Refining a nanobody against a DUF2158 domain-containing protein

A histidine on one strand of the target, a DUF2158 domain-containing protein from Pseudomonadota, meets all three binding loops (CDRs) of the starting nanobody. Every structure and binding outcome here comes from computation, not measurement.

Target sequence: MALLNKPREAQRHVDRWNERYPVGQAVTVRRDNGATITTKTRSPAELLSGHSAVVWLDGISGCYLLNRVTPVTEASS

Starting nanobody: QVQLVESGGGLVQAGGSLRLSCGASGTVSNIETMGWYRQASGKQRELVASIFLATNKNYADSVKGRFTISRDNAKNTVYLQMNSLKPEDTAVYYCKADYLRDGRFFSYWGQGTQVTVSS

This is the structural model for those sequences.
């Protein structure tokens, strides 16, 4: 699996996410099998154990790689 | 499920060395990161060292140059070589493993091993 081996880039991803999205942000999550799940965040993004940008999601055990998580925004209208 | 067993703790005089070991068992494929945390009495648990993808090692500033983390991927075992030990290194040392499945990390902790450094 394609984990980033660049913790400074992961930290920048965490910071950008937290700047843009509050806890409770609606998201979709991409699974390995191609399916998606719609849920919302239950934490800010964080750097897990110094290595990966992750976020905790409502109703899901464990934390997801942030690069699997896409904010769901309603249309601007 | 992953089970972690630490060993190698004990009592040692300042300036001495200890080697901690932590073996992972159970469903051990896809353990991406293993590492060591410590918790001194009355303090919060802090990262000591971690090894990610066998090549990316992180150390707390307080242990750089004295501690070395290494991993035997064939055995899913992580080691912490602790040299030049100081009384402030006294703590319970916990092994942690981050297991990756389907884009999710699950973290597992050992029960801890006591390290006591006397002056």

Residues are numbered sequentially along each chain, without an antibody scheme. The histidine is target H51, initially contacted by binder T33, F52, D98 and F105. Most of the interface comes from CDR3, which runs beside target residues 60 to 65 and reaches target R31 and R68. Each variant is built on the current lead, the best design so far, and compared with it.

Variant 1. Following the replacements F to V at position 52, D to Y at 102 and F to W at 105, the binder is predicted to bind far less tightly. No reliable complex emerges. In the lead, binder F52 rests on target L3 and H51, D102 forms salt bridges with target R31 and R68, and F105 nestles among target L48, V54 and L65. Lost charge pairing or a mismatch in size could be responsible.

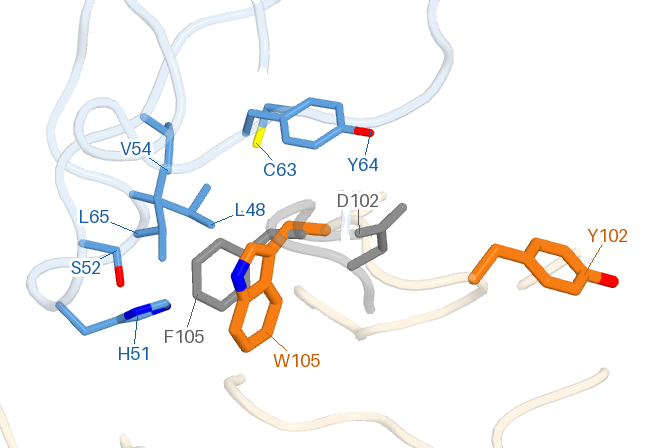
Binder F to W at 105 and D to Y at 102, with target L48, H51, V54 and L65; old side chains are gray, new ones orange and target residues blue. Only one of the repeated predictions is pictured each time, with dashes for its possible hydrogen bonds; the text follows the consensus of the predictions, so the two can differ.

Variant 2. The sequence containing S to G at position 50, N to R at 58 and L to I at 100 is expected to bind far more loosely. Its placement on the target is uncertain. Binder S50 and N58 only graze target S49 and G50 in the lead, while L100 leans on target M1 and L3. These modest contacts do not explain so large a drop.

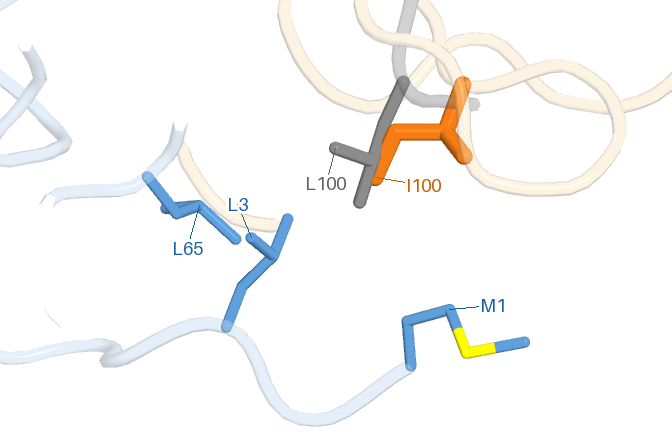
Binder L to I at 100, overlaid on the earlier design's pose, with target M1, L3 and L65.

Variant 3. With D to S at position 98 and F to P at 106, the modelled binder holds the target far less firmly. Again there is no dependable structure. Binder D98 normally hydrogen-bonds to target S49 and H51, and F106 covers target S61 and G62. Serine may be too short to reach these partners, and proline may distort CDR3.

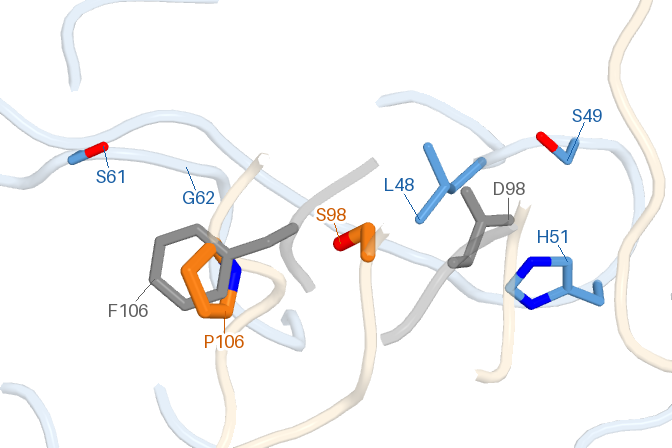
Binder D to S at 98 and F to P at 106, with target S49, H51, S61 and G62.

Variant 4. For the binder carrying D to H at position 102 and F to M at 105, the predicted association is disfavored relative to the current lead. Binder H102 touches target D32 but forms neither salt bridge. M105 keeps the backbone hydrogen bond to target C63 while losing target L3, H51, S52 and V54, and binder T33 no longer hydrogen-bonds to target H51. Both the missing charge and the slimmer side chain plausibly cost something.

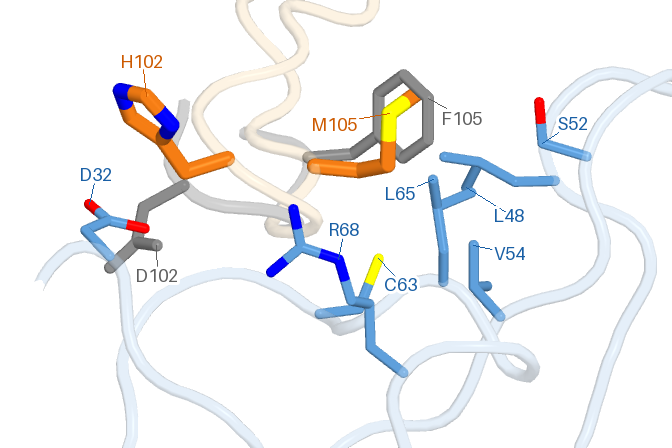
Binder F to M at 105 and D to H at 102, with target D32, L48, C63, L65 and R68.

Variant 5. The computed outcome of S to D at position 50, N to T at 58 and F to Y at 105 is a loss in binding. Binder Y105 adds a hydrogen bond to target S52 but leaves target L3 and H51. D50 skims target S49 as serine does, and T58 loses the faint contact with target G50. The loss cannot be assigned to one replacement.

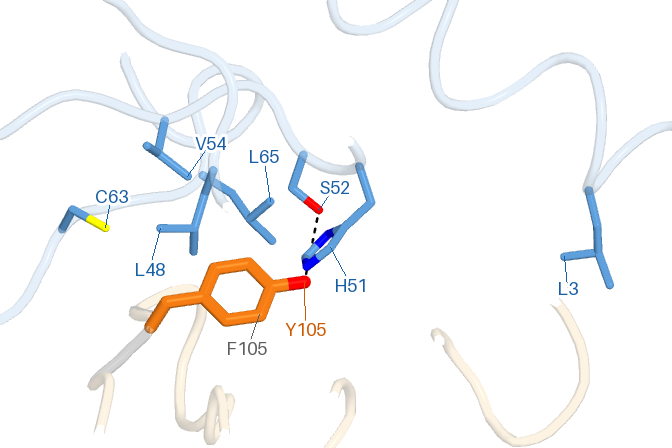
Binder F to Y at 105, with target L3, L48, H51, S52 and L65.

Variant 6. With L to V at position 53 and Y to R at 99 introduced, predicted affinity rises. Neither new residue keeps a contact with the target, and of the old pair only L53 brushes it, at N5. Elsewhere, binder N58 gains a hydrogen bond to the backbone of target G50. The benefit may be indirect, through loop shape or charge. Both replacements enter the current lead.

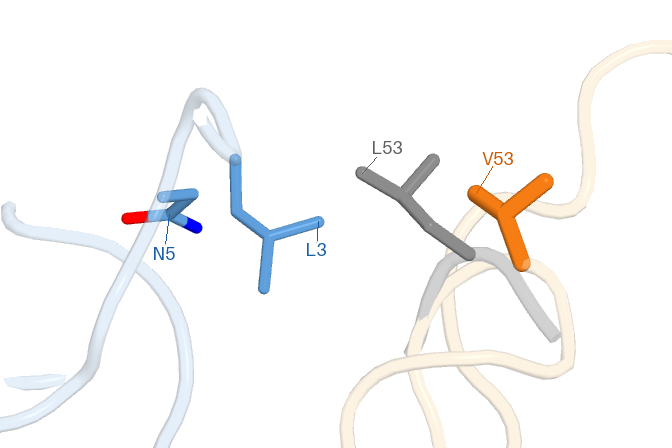
Binder L to V at 53, with target L3 and N5.

Variant 7. Following S to Q at position 50 and N to M at 56, the binder is predicted to bind about as tightly as the current lead. Binder Q50 retains the hydrogen bond that S50 now makes to the backbone of target S49, so a longer polar side chain seems to fit. M56 gives up a slight contact with target N5. Binder N58 loses its bond to target G50 at no apparent net cost. The lead is unchanged.

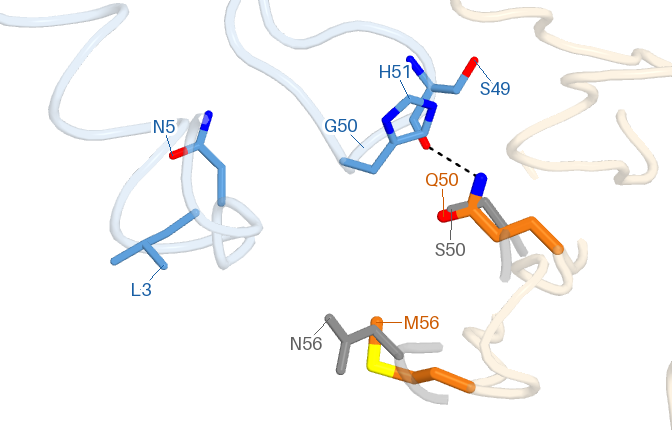
Binder S to Q at 50 and N to M at 56, with target N5, S49, G50 and H51.

Variant 8. The sequence containing L to E at position 100 and D to N at 102 binds more loosely in the model. Binder E100 loses leucine's light contact with target L65. N102 has nearly the shape of aspartate but no charge: both salt bridges vanish, and it merely grazes target D32 and R68. This suggests that the arginines favor an acid, although position 100 may contribute.

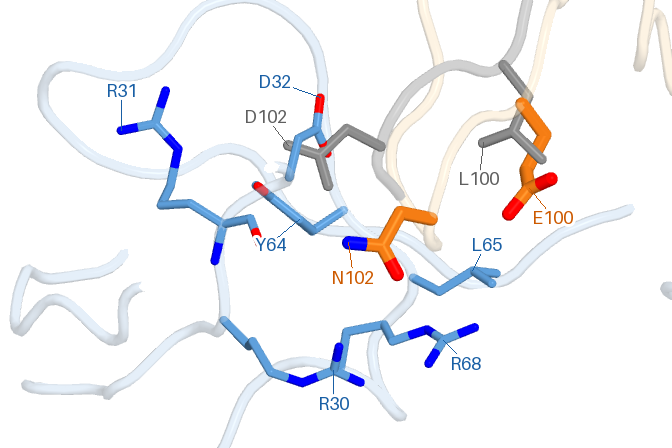
Binder D to N at 102 and L to E at 100, with target R31, D32, L65 and R68.

Variant 9. With D to E at position 98 and F to L at 106, the binder is expected to hold the target about as firmly. Binder E98 reproduces the hydrogen bonds to target S49 and H51 and the contact with target L48, so the longer acid appears to do the same job. L106 reaches target S61 and G62 only lightly. Neither replacement is kept.

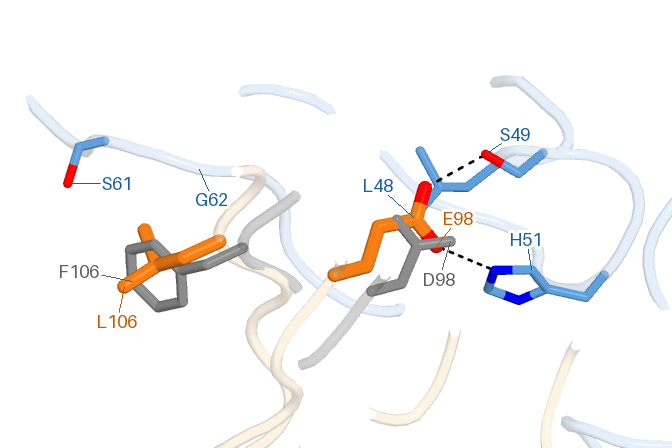
Binder D to E at 98 and F to L at 106, with target L48, S49, H51, S61 and G62.

Variant 10. For the binder carrying K to Q at position 96 and F to Y at 105, the computed association is on par with the current lead. Binder Q96 drops lysine's hydrogen bond to target S49, which therefore looks dispensable. Y105 loses target V54 but preserves the ring's contacts with target L48, H51, S52 and L65. The lead stays as it is.

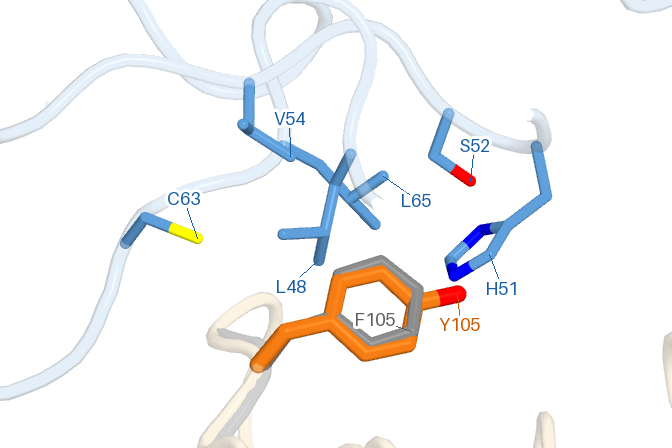
Binder F to Y at 105, with target L48, H51, S52, V54 and L65.

Variant 11. The predicted outcome of T to E at position 33 and F to Y at 106 is a large loss in binding. The model cannot place this binder reliably. In the lead, binder T33 hydrogen-bonds to target H51 and F106 lies over target S61 and G62. A new charge beside the histidine or a hydroxyl against that loop might be unwelcome, but the two cannot be separated.

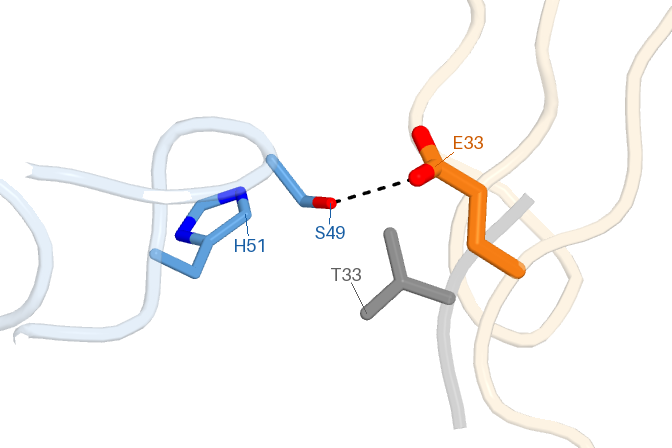
Binder T to E at 33, with target S49 and H51.

Variant 12. With S to G at position 50, N to K at 58 and R to S at 104 introduced, modelled affinity holds roughly steady. Binder G50 and K58 lose the hydrogen bonds to target S49 and G50. S104 gives up arginine's contacts with target I60, C63 and Y64, but still bonds to the backbone of target S61 and now touches target G62. Binder D102 loses its salt bridge to target R68 while gaining backbone hydrogen bonds with target R31 and D32, which may compensate. Nothing is carried forward.

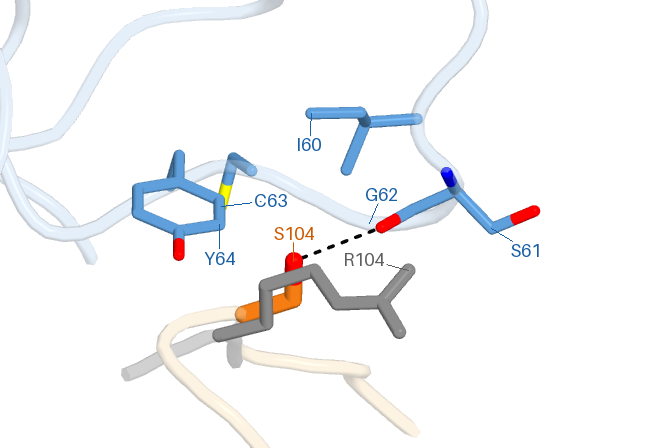
Binder R to S at 104, with target I60, S61, G62, C63 and Y64.

Variant 13. Following D to H at position 98 and F to L at 106, the binder is predicted to bind less tightly. Binder H98 still touches target L48 but bonds to neither S49 nor H51, and L106 again only skims target S61 and G62. Variant 9 differs solely in having glutamate at 98, so the loss traces to the histidine, probably because it fails to replace the acid's hydrogen bonds.

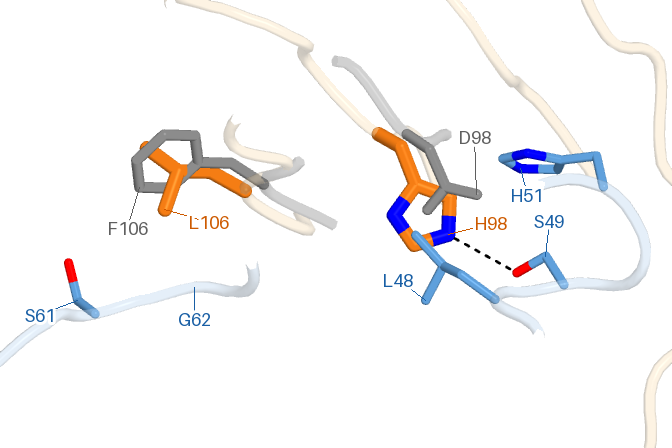
Binder D to H at 98 and F to L at 106, with target L48, S49, H51, S61 and G62.

Variant 14. The sequence containing T to W at position 55 and F to Y at 105 is expected to bind with essentially unchanged tightness. Binder position 55 stays clear of the target with either residue, and Y105 sits as in variant 10. Tyrosine thus seems tolerable at 105, hinting that the loss in variant 5 arises from its other replacements or its earlier background. The current lead remains.

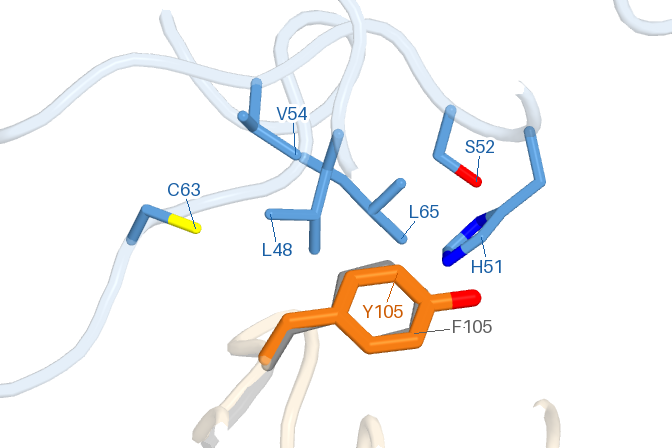
Binder F to Y at 105, with target L48, H51, S52, V54 and L65.

Variant 15. With T to N at position 33, D to M at 102 and F to M at 105, the modelled binder holds the target far less firmly. Binder N33 touches target H51 without threonine's hydrogen bond. M102 makes a backbone hydrogen bond to target R68 but no salt bridges, and M105 loses target S52, V54 and L65. Binder Y37, S50 and N58 also lose hydrogen bonds. As in variant 4, removing both the acid and the ring is a likely cause.

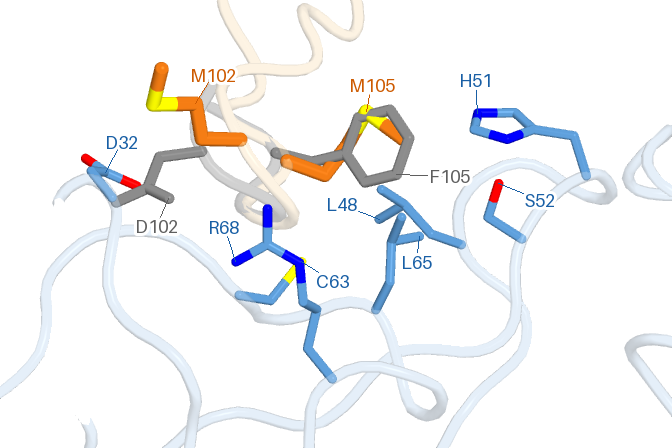
Binder F to M at 105 and D to M at 102, with target D32, L48, H51, L65 and R68.

Variant 16. For the binder carrying E to K at position 32, A to E at 54 and N to D at 56, the predicted association is favored over the current lead. Binder positions 32 and 54 make no lasting contact before or after. D56 trades asparagine's glancing contact with target N5 for a backbone hydrogen bond to target H51, while binder N58 releases target G50. The new bond or the rearranged charges may help. All three replacements join the lead.

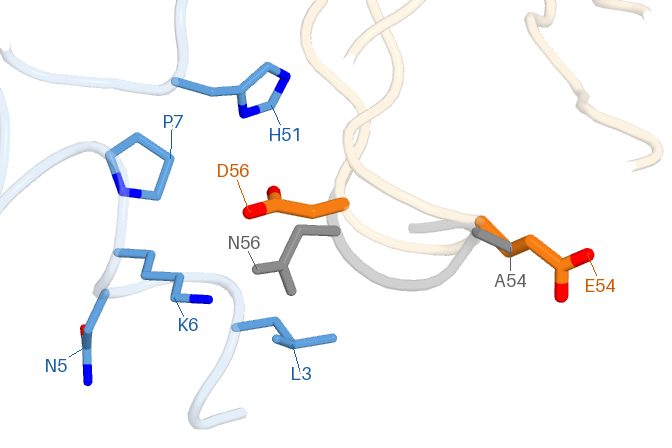
Binder N to D at 56 and A to E at 54, with target N5, K6 and H51.

Variant 17. The computed outcome of T to Y at position 33 and N to Y at 58 is an improvement in binding. Binder T33 only brushes target S49 and H51 in this lead, whereas Y33 lies against both. Y58 loses asparagine's faint contacts with target G50 and H51. Binder Y37 and S50 lose hydrogen bonds to target S49, and F105 leaves target V54. The broad ring at 33 plausibly outweighs these losses, though it is not tested alone. Both replacements are kept.

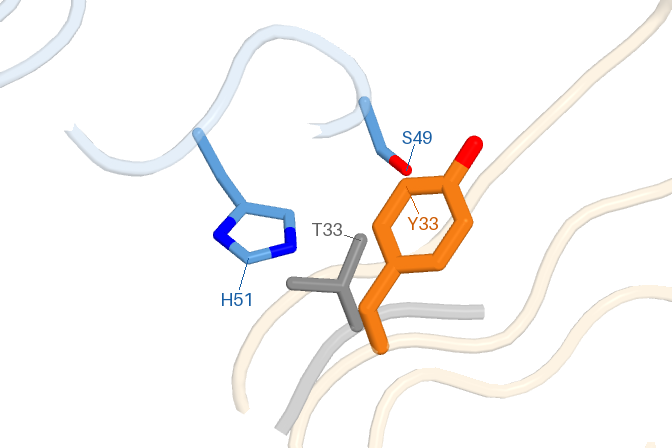
Binder T to Y at 33, with target S49 and H51.

Variant 17 is the best design overall, with a confidently modelled interface and far stronger predicted binding than the start. It carries K32, Y33, V53, E54, D56, Y58 and R99.

Final nanobody: QVQLVESGGGLVQAGGSLRLSCGASGTVSNIKYMGWYRQASGKQRELVASIFVETDKYYADSVKGRFTISRDNAKNTVYLQMNSLKPEDTAVYYCKADRLRDGRFFSYWGQGTQVTVSS

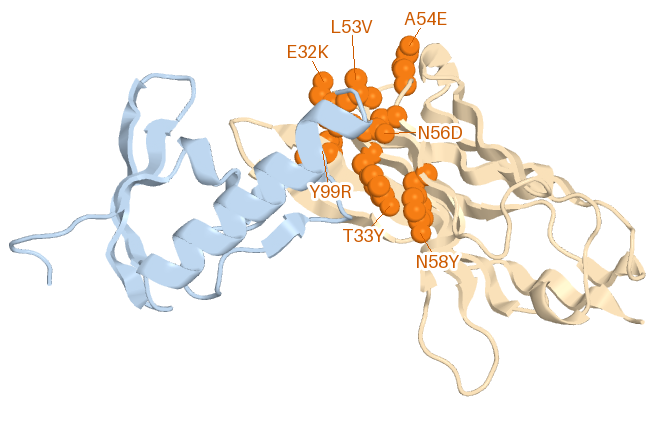
The final complex, with the target pale blue, the binder pale orange and side chains that differ from the start as orange spheres.

The predictions favor preserving the contacting residues of CDR3. This target appears to want an acid at binder 98 for its S49 and H51, aspartate at 102 for its R31 and R68, and phenylalanine or tyrosine at 105 for its L48, H51, S52 and L65. Backbone hydrogen bonds from binder 103 and 105 to target L65 and C63 secure the loop. Phenylalanine at binder 106 covers target S61 and G62, with leucine apparently tolerated, while positions 96 and 104 look more permissive.

Outside CDR3, the predictions favor binder Y33 and F52 against target H51, and gains also accompany replacements with little direct contact. They disfavor histidine at 98. Uncharged residues at 102, serine at 98, methionine or tryptophan at 105, proline or tyrosine at 106 and glutamate at 33 also warrant caution, although each appears only alongside other replacements.